An arginine on a target helix, flanked by small nonpolar side chains and close to a loop, is the most distinctive residue of this site on a Phytophthora protein-ADP-ribose hydrolase.

Target sequence: LPHSSKDARGFEQIALWKGDITTLKTTAIVNAANSALLGCFQPTHKCIDNVIHCMAGPRLRAACHDIMSRQAHEESTGNAQITPGFALPAQYVLHTVGPQLRRGSKPSGAERDQLQSCYTKSLDLLLETVSSSKQEENVSVAFPCISTGLFAFPSDEAVPIAVDSVLEWLATHEDETRGWKVVFNTFLKKDYDLYKTYIE

Starting minibinder, 74 residues: SEEEEEAAEYLFRPKINEMREAKRLAKEGEFTREQVEHYLEYARGFFSELRKYVKNEELLEEYEELLKEIEELL

Computed backbone of the complex, before any changes:
């Protein structure tokens, strides 16, 4: 849970930002992907998956295809994969598959765990990547609102999971992640306000 | 709806730019035949959805012509 002192672990490491995630020059940005890592086929939604693929360029699609071909099965909900960022300012893209709910339904315990896993598995993978490549200085990562768009996870329930999962993860990885920055990126003002209210 | 058309038109130019880069990579030999075929499978599927919402025939023709140009590189 949040710690209110000046020495509170994790709170100084999170930030909230409203804007286009594809413009961020972070170590990584997170993509809300589908289980096939194919990019979004829905031209009628400004889904982040579409924007990330378009801005990264077609090499991102090729990299995702290579991963899925080697894996030979769809990506499980709550898991993550990593690719280079290609034409993005960010060095990497972390592709995570969030739970997909029927619109208007309440998230189950399993769906809450899957959403939490999106954050923790992405952070695990980033840590592994920067450690093995010795890029451990000034690590930063930006998370979009996972599952709250087309996947219908209620934003007011997703925000606490996102924030608490990241803070708990940072607290248990304090030595390895000192100086990391985790950005919660929002596109809609209502989502920004939900994060702001919960964090403050 | 009008919002669906707006979103489709918003994504159109970025998709065309992505396709042009895919064509360049194929032409310069930086994409393998398999990578080009995979990209085309996605691009055809996206076009199939896109044409349901975009009313501007010139934009649809631009997309389809680019698809054919990439197919010709195979």
């Amino acid at each position: 849970l949040p710690h209110s002192s000046k020495d509170a672990r994790g709170f100084e490491q999170i930030a909230l930002w409203k804007g286009d995630i594809t413009t961020l020059k972070t170590t990584a940005i997170v993509n809300a992907a589908n289980s096939a890592l194919l990019g979004c086929f829905q031209p009628t939604h400004k889904c982040i998956d579409n924007v990330i693929h378009c801005m990264a360029g077609p090499r991102l699609r090729a990299a995702c295809h290579d991963i899925m071909s080697r894996q030979a099965h769809e990506e499980s909900t709550g898991n993550a994969q990593i690719t280079p960022g290609f034409a993005l300012p960010a060095q990497y893209v972390l592709h995570t598959v969030g739970p997909q709910l029927r619109r208007g339904s309440k998230p189950s315990g399993a769906e809450r765990d899957q959403l939490q896993s999106c954050y923790t598995k992405s952070l695990d993978l980033l840590l592994e990547t920067v450690s093995s490549s010795k890029q451990e200085e000034n690590v930063s990562v930006a998370f979009p609102c996972i599952s709250t768009g087309l996947f219908a996870f209620p934003s007011d329930e997703a925000v606490p999971i996102a924030v608490d999962s990241v803070l708990e993860w940072l607290a248990t990885h304090e030595d390895e992640t000192r100086g990391w920055k985790v950005v919660f990126n929002t596109f809609l003002k209502k989502d920004y306000d939900l994060y702001k209210t919960y964090i403050e | 709806s009008e919002e669906e058309e707006e979103a489709a038109e918003y994504l159109f130019r970025p998709k065309i730019n992505e396709m042009r880069e895919a064509k360049r990579l194929a032409k310069e030999g930086e994409f393998t035949r398999e990578q080009v075929e995979h990209y085309l499978e996605y691009a055809r599927g996206f076009f199939s959805e896109l044409r349901k919402y975009v009313k501007n025939e010139e934009l649809l023709e631009e997309y389809e012509e680019l698809l054919k140009e990439i197919e010709e590189l195979l």

All structures and binding effects here are predicted by computation, not measured in a laboratory. The arginine is the target's Arg61, and two binder helices lie across the surface around it. Each mutant is made from, and compared with, the reference: the best design so far.

## Mutant 1

Is the Y10D, E30G, Q35W, F46V mutant predicted to bind worse than the starting design? Yes, it is. The binder's Tyr10 rests against target Lys46 and its Glu30 pairs with target Arg59; neither replacement holds a steady contact. Val46 falls short of target Pro43. Trp35 extends its position's reach from target Ala62 to Arg61 and His65, but any benefit appears outweighed.

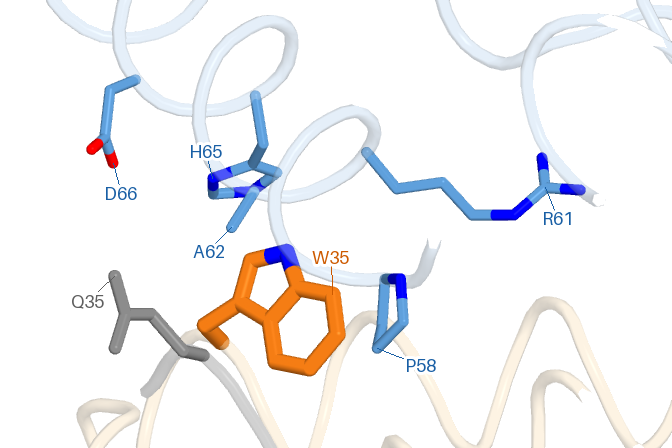
Q35W near target Arg61, Ala62 and His65, with the old side chain gray, the new one orange and target residues blue. Only one of the repeated predictions is pictured each time, with dashes for its possible hydrogen bonds; the text follows the consensus of the predictions, so the two can differ.

## Mutant 2

What is the call on H38F with Y42F: keep, cut or indifferent? Cut; predicted binding worsens. On binder helix 2, Tyr42 hydrogen-bonds to target Asn50, Arg61 and the Cys40 backbone. Phenylalanine keeps the ring packing but lacks the hydroxyl for those bonds, a likely cost. Phe38 trades a hydrogen bond to target His65 for added contact with Leu38 and Arg61.

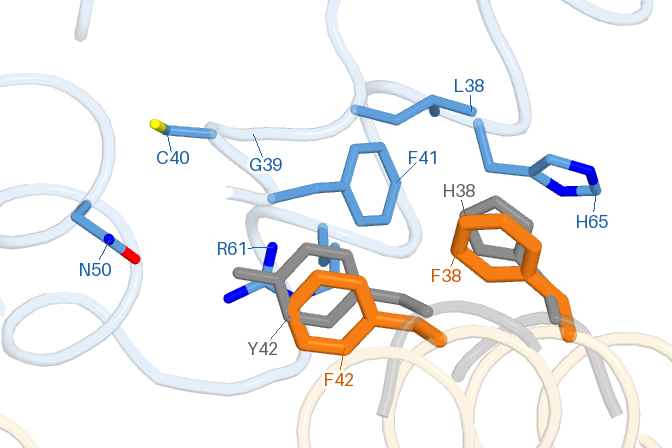
Y42F and H38F with target Leu38, Cys40, Asn50, Arg61 and His65.

## Mutant 3

Is binding enhanced by E21P with E34D? No, it is predicted to diminish. The contacts explain little: binder Pro21 still meets target Pro58, and Asp34 still hydrogen-bonds to target His65. Proline lacks a backbone amide hydrogen, so it may destabilize binder helix 1.

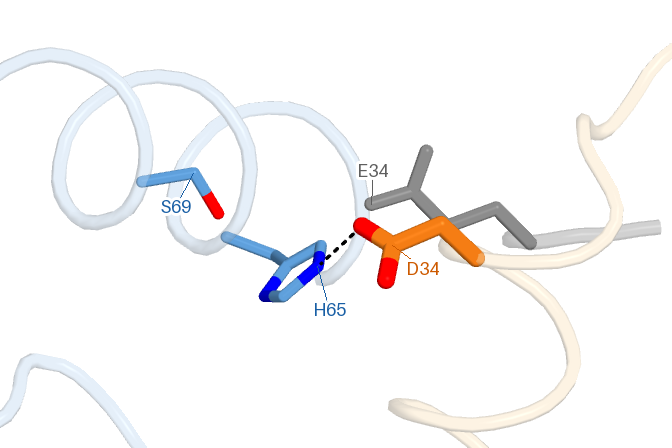
E34D beside target His65 and Ser69.

## Mutant 4

Does the E18W, E49I mutant bind worse than the reference? Yes, far worse, by prediction. The binder's Glu18 forms a salt bridge with target Arg61, whereas Trp18 bonds to the target's Gly57 backbone and supplies no countercharge. Ile49 adds contact with target Phe41, while binder Ala8 loses its backbone hydrogen bond to target Pro43. Leaving the arginine unpaired is a plausible cause.

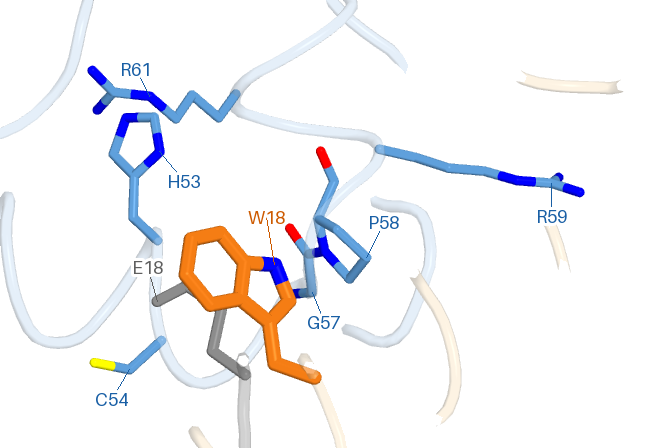
E18W with target Gly57, Pro58 and Arg61.

## Mutant 5

Keep, cut or indifferent for H38S with F46L? Cut; modelled binding worsens greatly. Binder Ser38 hydrogen-bonds to target Arg61 instead of His65, and Leu46 keeps target Pro43 but loses Phe41. The binder's Glu18, although unchanged, again loses its salt bridge, which suggests that substitutions can do harm indirectly.

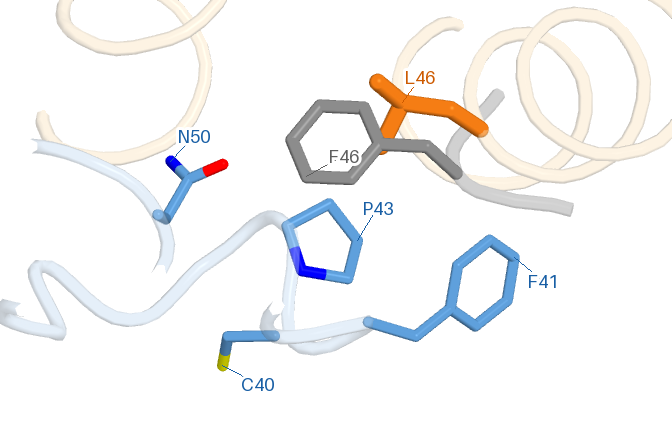
F46L near target Phe41 and Pro43.

## Mutant 6

Do K15A and L25Q enhance binding? No, predicted binding is sharply diminished. On binder helix 1, Ala15 gives up the lysine's hydrogen bond to target Asn50 and only grazes Cys54. Gln25 still lies against target Arg59, but an amide may suit that arginine's hydrocarbon stem less well than leucine does. Either substitution could be responsible.

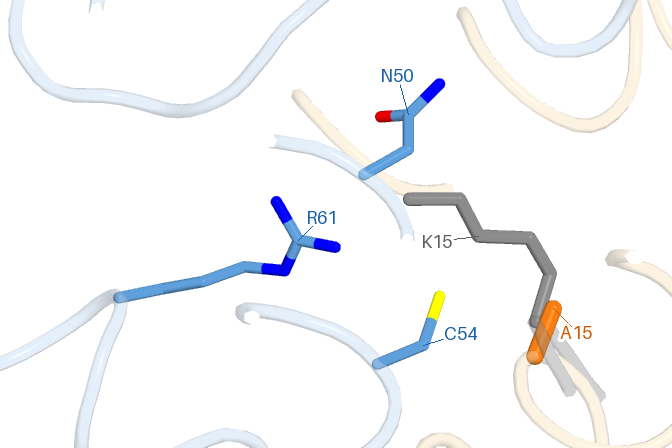
K15A with target Asn50, Cys54 and Arg61.

## Mutant 7

Is the P14L, Y42F mutant a worse binder than the reference? Yes, it is computed to be worse. Binder Leu14 touches target Cys54 as proline does, while Phe42 again forfeits the hydrogen bonds to target Cys40, Asn50 and Arg61. The repetition casts suspicion on the missing hydroxyl, though the backbone bond from binder Ala8 to target Pro43 also disappears.

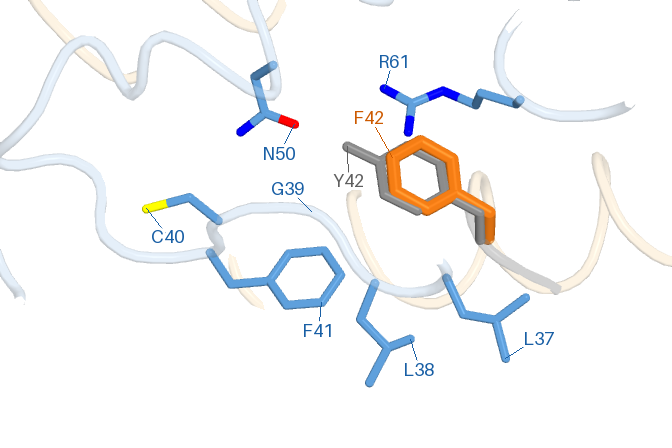
Y42F among target Cys40, Phe41, Asn50 and Arg61.

## Mutant 8

What is the call on Q35F with E49Q? Keep; predicted binding improves, and this becomes the reference. Binder Gln35 reaches only target Ala62, whereas Phe35 also covers Arg61 and His65, whose flat groups suit an aromatic neighbor. Gln49 merely brushes target Phe41 and Pro43, where glutamate rests on Pro43. The new ring seems the likelier contributor, but neither substitution is tested alone.

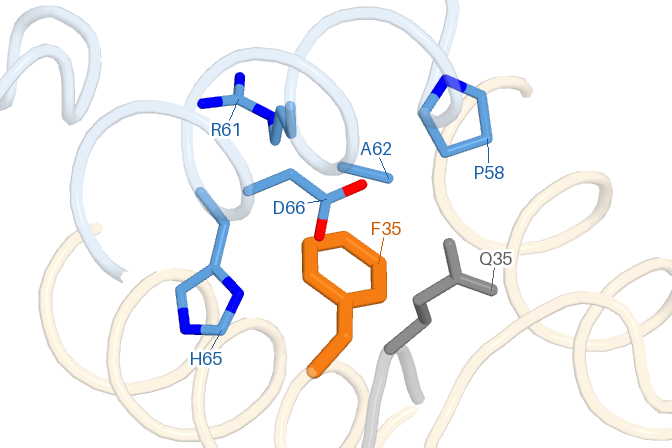
Q35F beside target Arg61, Ala62 and His65.

## Mutant 9

Is binding enhanced by A7S, E18D, E34H and Y42D? No, it is essentially unaltered in the prediction, so the reference stays. The binder's shorter Asp18 loses the salt bridge to target Arg61, but Asp42 forms one, perhaps compensating. Ser7 exchanges packing against target Thr44 and His45 for a hydrogen bond to the Pro43 backbone, and His34 settles against target His65.

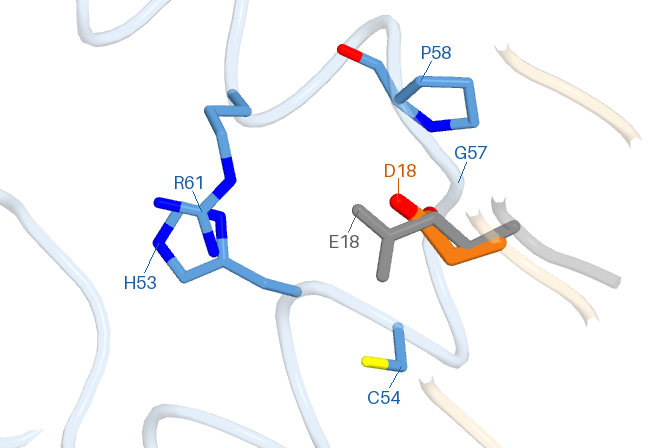
E18D near target Cys54, Pro58 and Arg61.

## Mutant 10

Does L11M with P14L bind worse than the reference? No, it is predicted to bind better, and both substitutions carry forward. Binder Leu11 contacts target Asn50, while the longer, flexible Met11 also reaches Lys46 and Val51. Leu14 keeps target Cys54 and swaps Met55 for Val51. Together they appear to give helix 1 a fuller nonpolar fit around that valine.

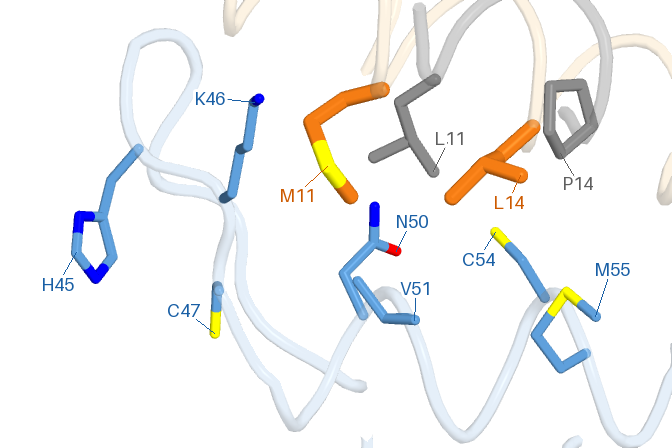
L11M and P14L with target Lys46, Asn50, Val51, Cys54 and Met55.

## Mutant 11

Keep, cut or indifferent for A7I, A22V, H38F and L50S? Indifferent; computed binding is flat, and the reference stands. Binder Ile7 and Val22 keep their predecessors' target partners, Thr44 and His45 for the first and Pro58 for the second. Phe38 adds target Leu38 and Arg61, while the small Ser50 nearly lets go of target Pro43. Gains and losses may cancel.

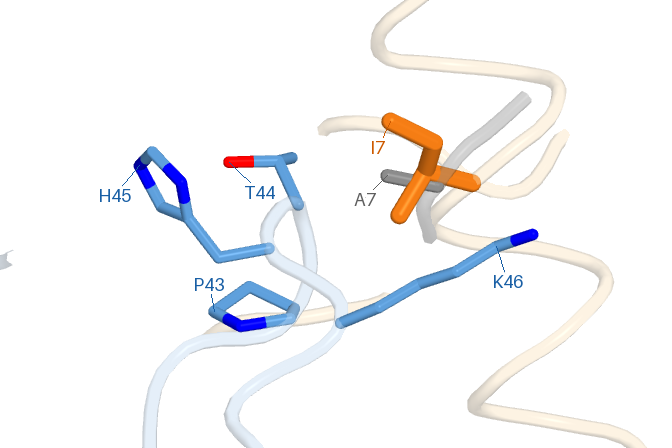
A7I beside target Thr44, His45 and Lys46.

## Mutant 12

Do L14W, F35R, Y42L and F46S enhance binding? No, it is expected to be greatly diminished. Binder Arg35 gains a salt bridge to target Asp66 but leaves Arg61 and His65. Leu42 retains only target Phe41, without the tyrosine's hydrogen bonds, and Trp14 shifts from target Val51 to Met55. Binder position 46 is marginal before and after. Stripping partners from target Arg61 probably contributes.

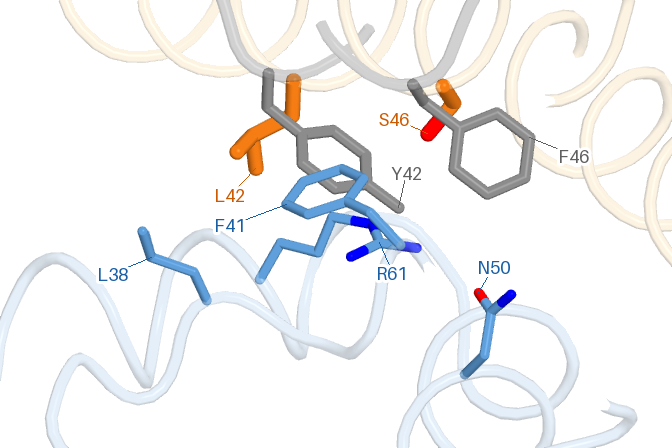
Y42L and F46S with target Phe41, Asn50 and Arg61.

## Mutant 13

Is the A7I, K15M, H38F, L50S mutant worse at binding than the reference? No, it is predicted to be better and becomes the new reference. Binder Ile7 now reaches target Lys46, Phe38 adds target Leu38, and Ser50 loosens contact with target Pro43. Met15 only skims target Cys54 and Arg61, but it replaces a positive charge close to that arginine.

Mutant 11 shares the other three substitutions, so the difference lies in adding K15M or omitting A22V. Relief of charge repulsion is a reasonable inference. K15A also removes the charge, but it comes with L25Q and costs a hydrogen bond that the binder's Lys15 no longer makes by this stage.

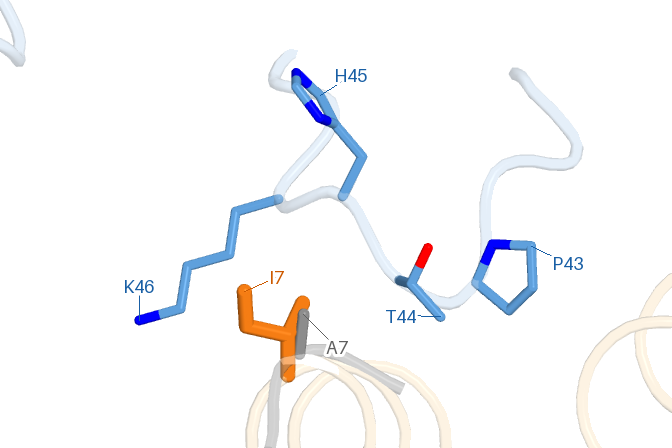
A7I with target Pro43, Thr44, His45 and Lys46.

## Mutant 14

What is the call on E4D, L25Q, Y39N and F46L? Cut; modelled binding worsens. Binder Asn39 largely loses the tyrosine's contact with target Arg61, and Tyr42 loses its bond to the target's Cys40 backbone. Asp4 and Gln25 keep target Thr44 and Arg59 respectively, and Leu46 gains target Phe41. Thinner cover on Arg61 may matter, although L25Q and F46L also appear in earlier setbacks.

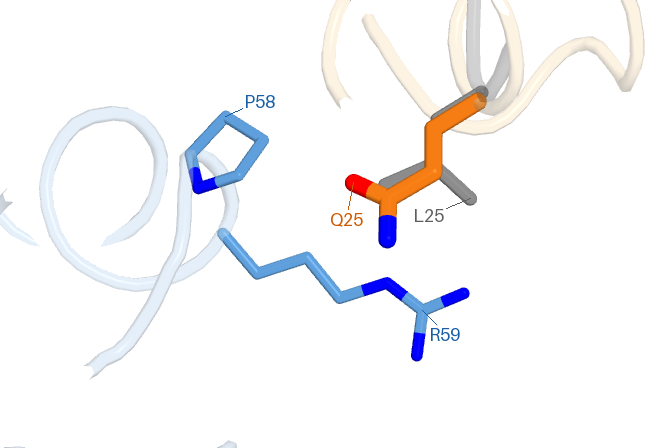
L25Q near target Pro58 and Arg59.

## Mutant 15

Is binding enhanced by L14M, E30Q, F31H and F38Y? No, the prediction is a large decline. In the binder's loop, neutral Gln30 loses the salt bridge to target Arg59, and the more polar His31 keeps that arginine but loses target Pro58 and Ala62. Binder Met14 adds target Met55 and Tyr38 keeps the same partners, so the loop is the likelier source of harm.

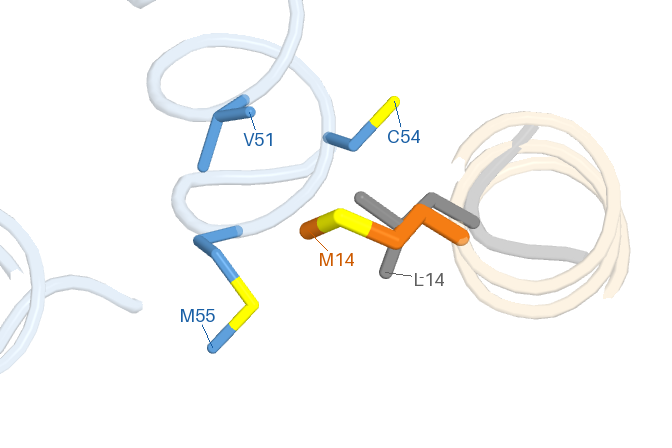
L14M with target Val51, Cys54 and Met55.

## What the target wants

The best design is mutant 13, which carries A7I, L11M, P14L, K15M, Q35F, H38F, E49Q and L50S. It is predicted to bind far better than the start, with a confidently modelled interface.

Final sequence: SEEEEEIAEYMFRLMINEMREAKRLAKEGEFTREFVEFYLEYARGFFSQSRKYVKNEELLEEYEELLKEIEELL

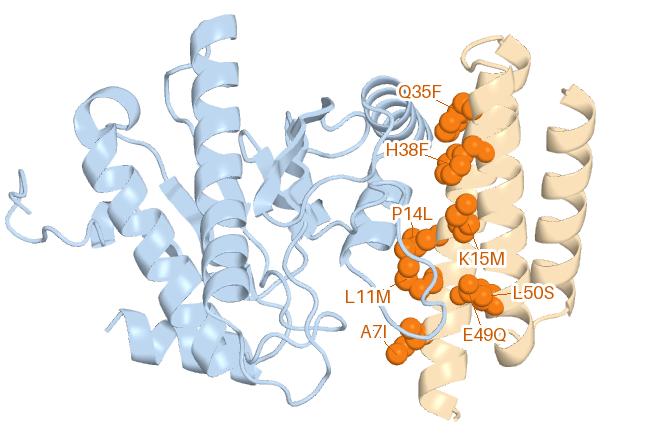
The final complex, with the target pale blue, the binder pale orange and side chains that differ from the start as orange spheres.

The predictions favor surrounding target Arg61 with an acid, here binder Glu18, and aromatic rings at binder positions 35 and 39. Position 42 appears to need a polar group directed at the same arginine: tyrosine serves, and aspartate is tolerated in one combination. Around target Pro58, Arg59 and Ala62, they favor retaining the binder's acidic Glu30 and nonpolar Leu25 and Phe31. Binder Met11 and Leu14 provide hydrophobic cover around target Val51, while Ile7 and Phe38 extend the edges with less certain benefit.

Since every mutant combines substitutions, the cautions are inferences too. The predictions favor avoiding an unpaired target Arg59 or Arg61, a positive charge at binder position 15, a purely nonpolar residue at 42, and proline within helix 1.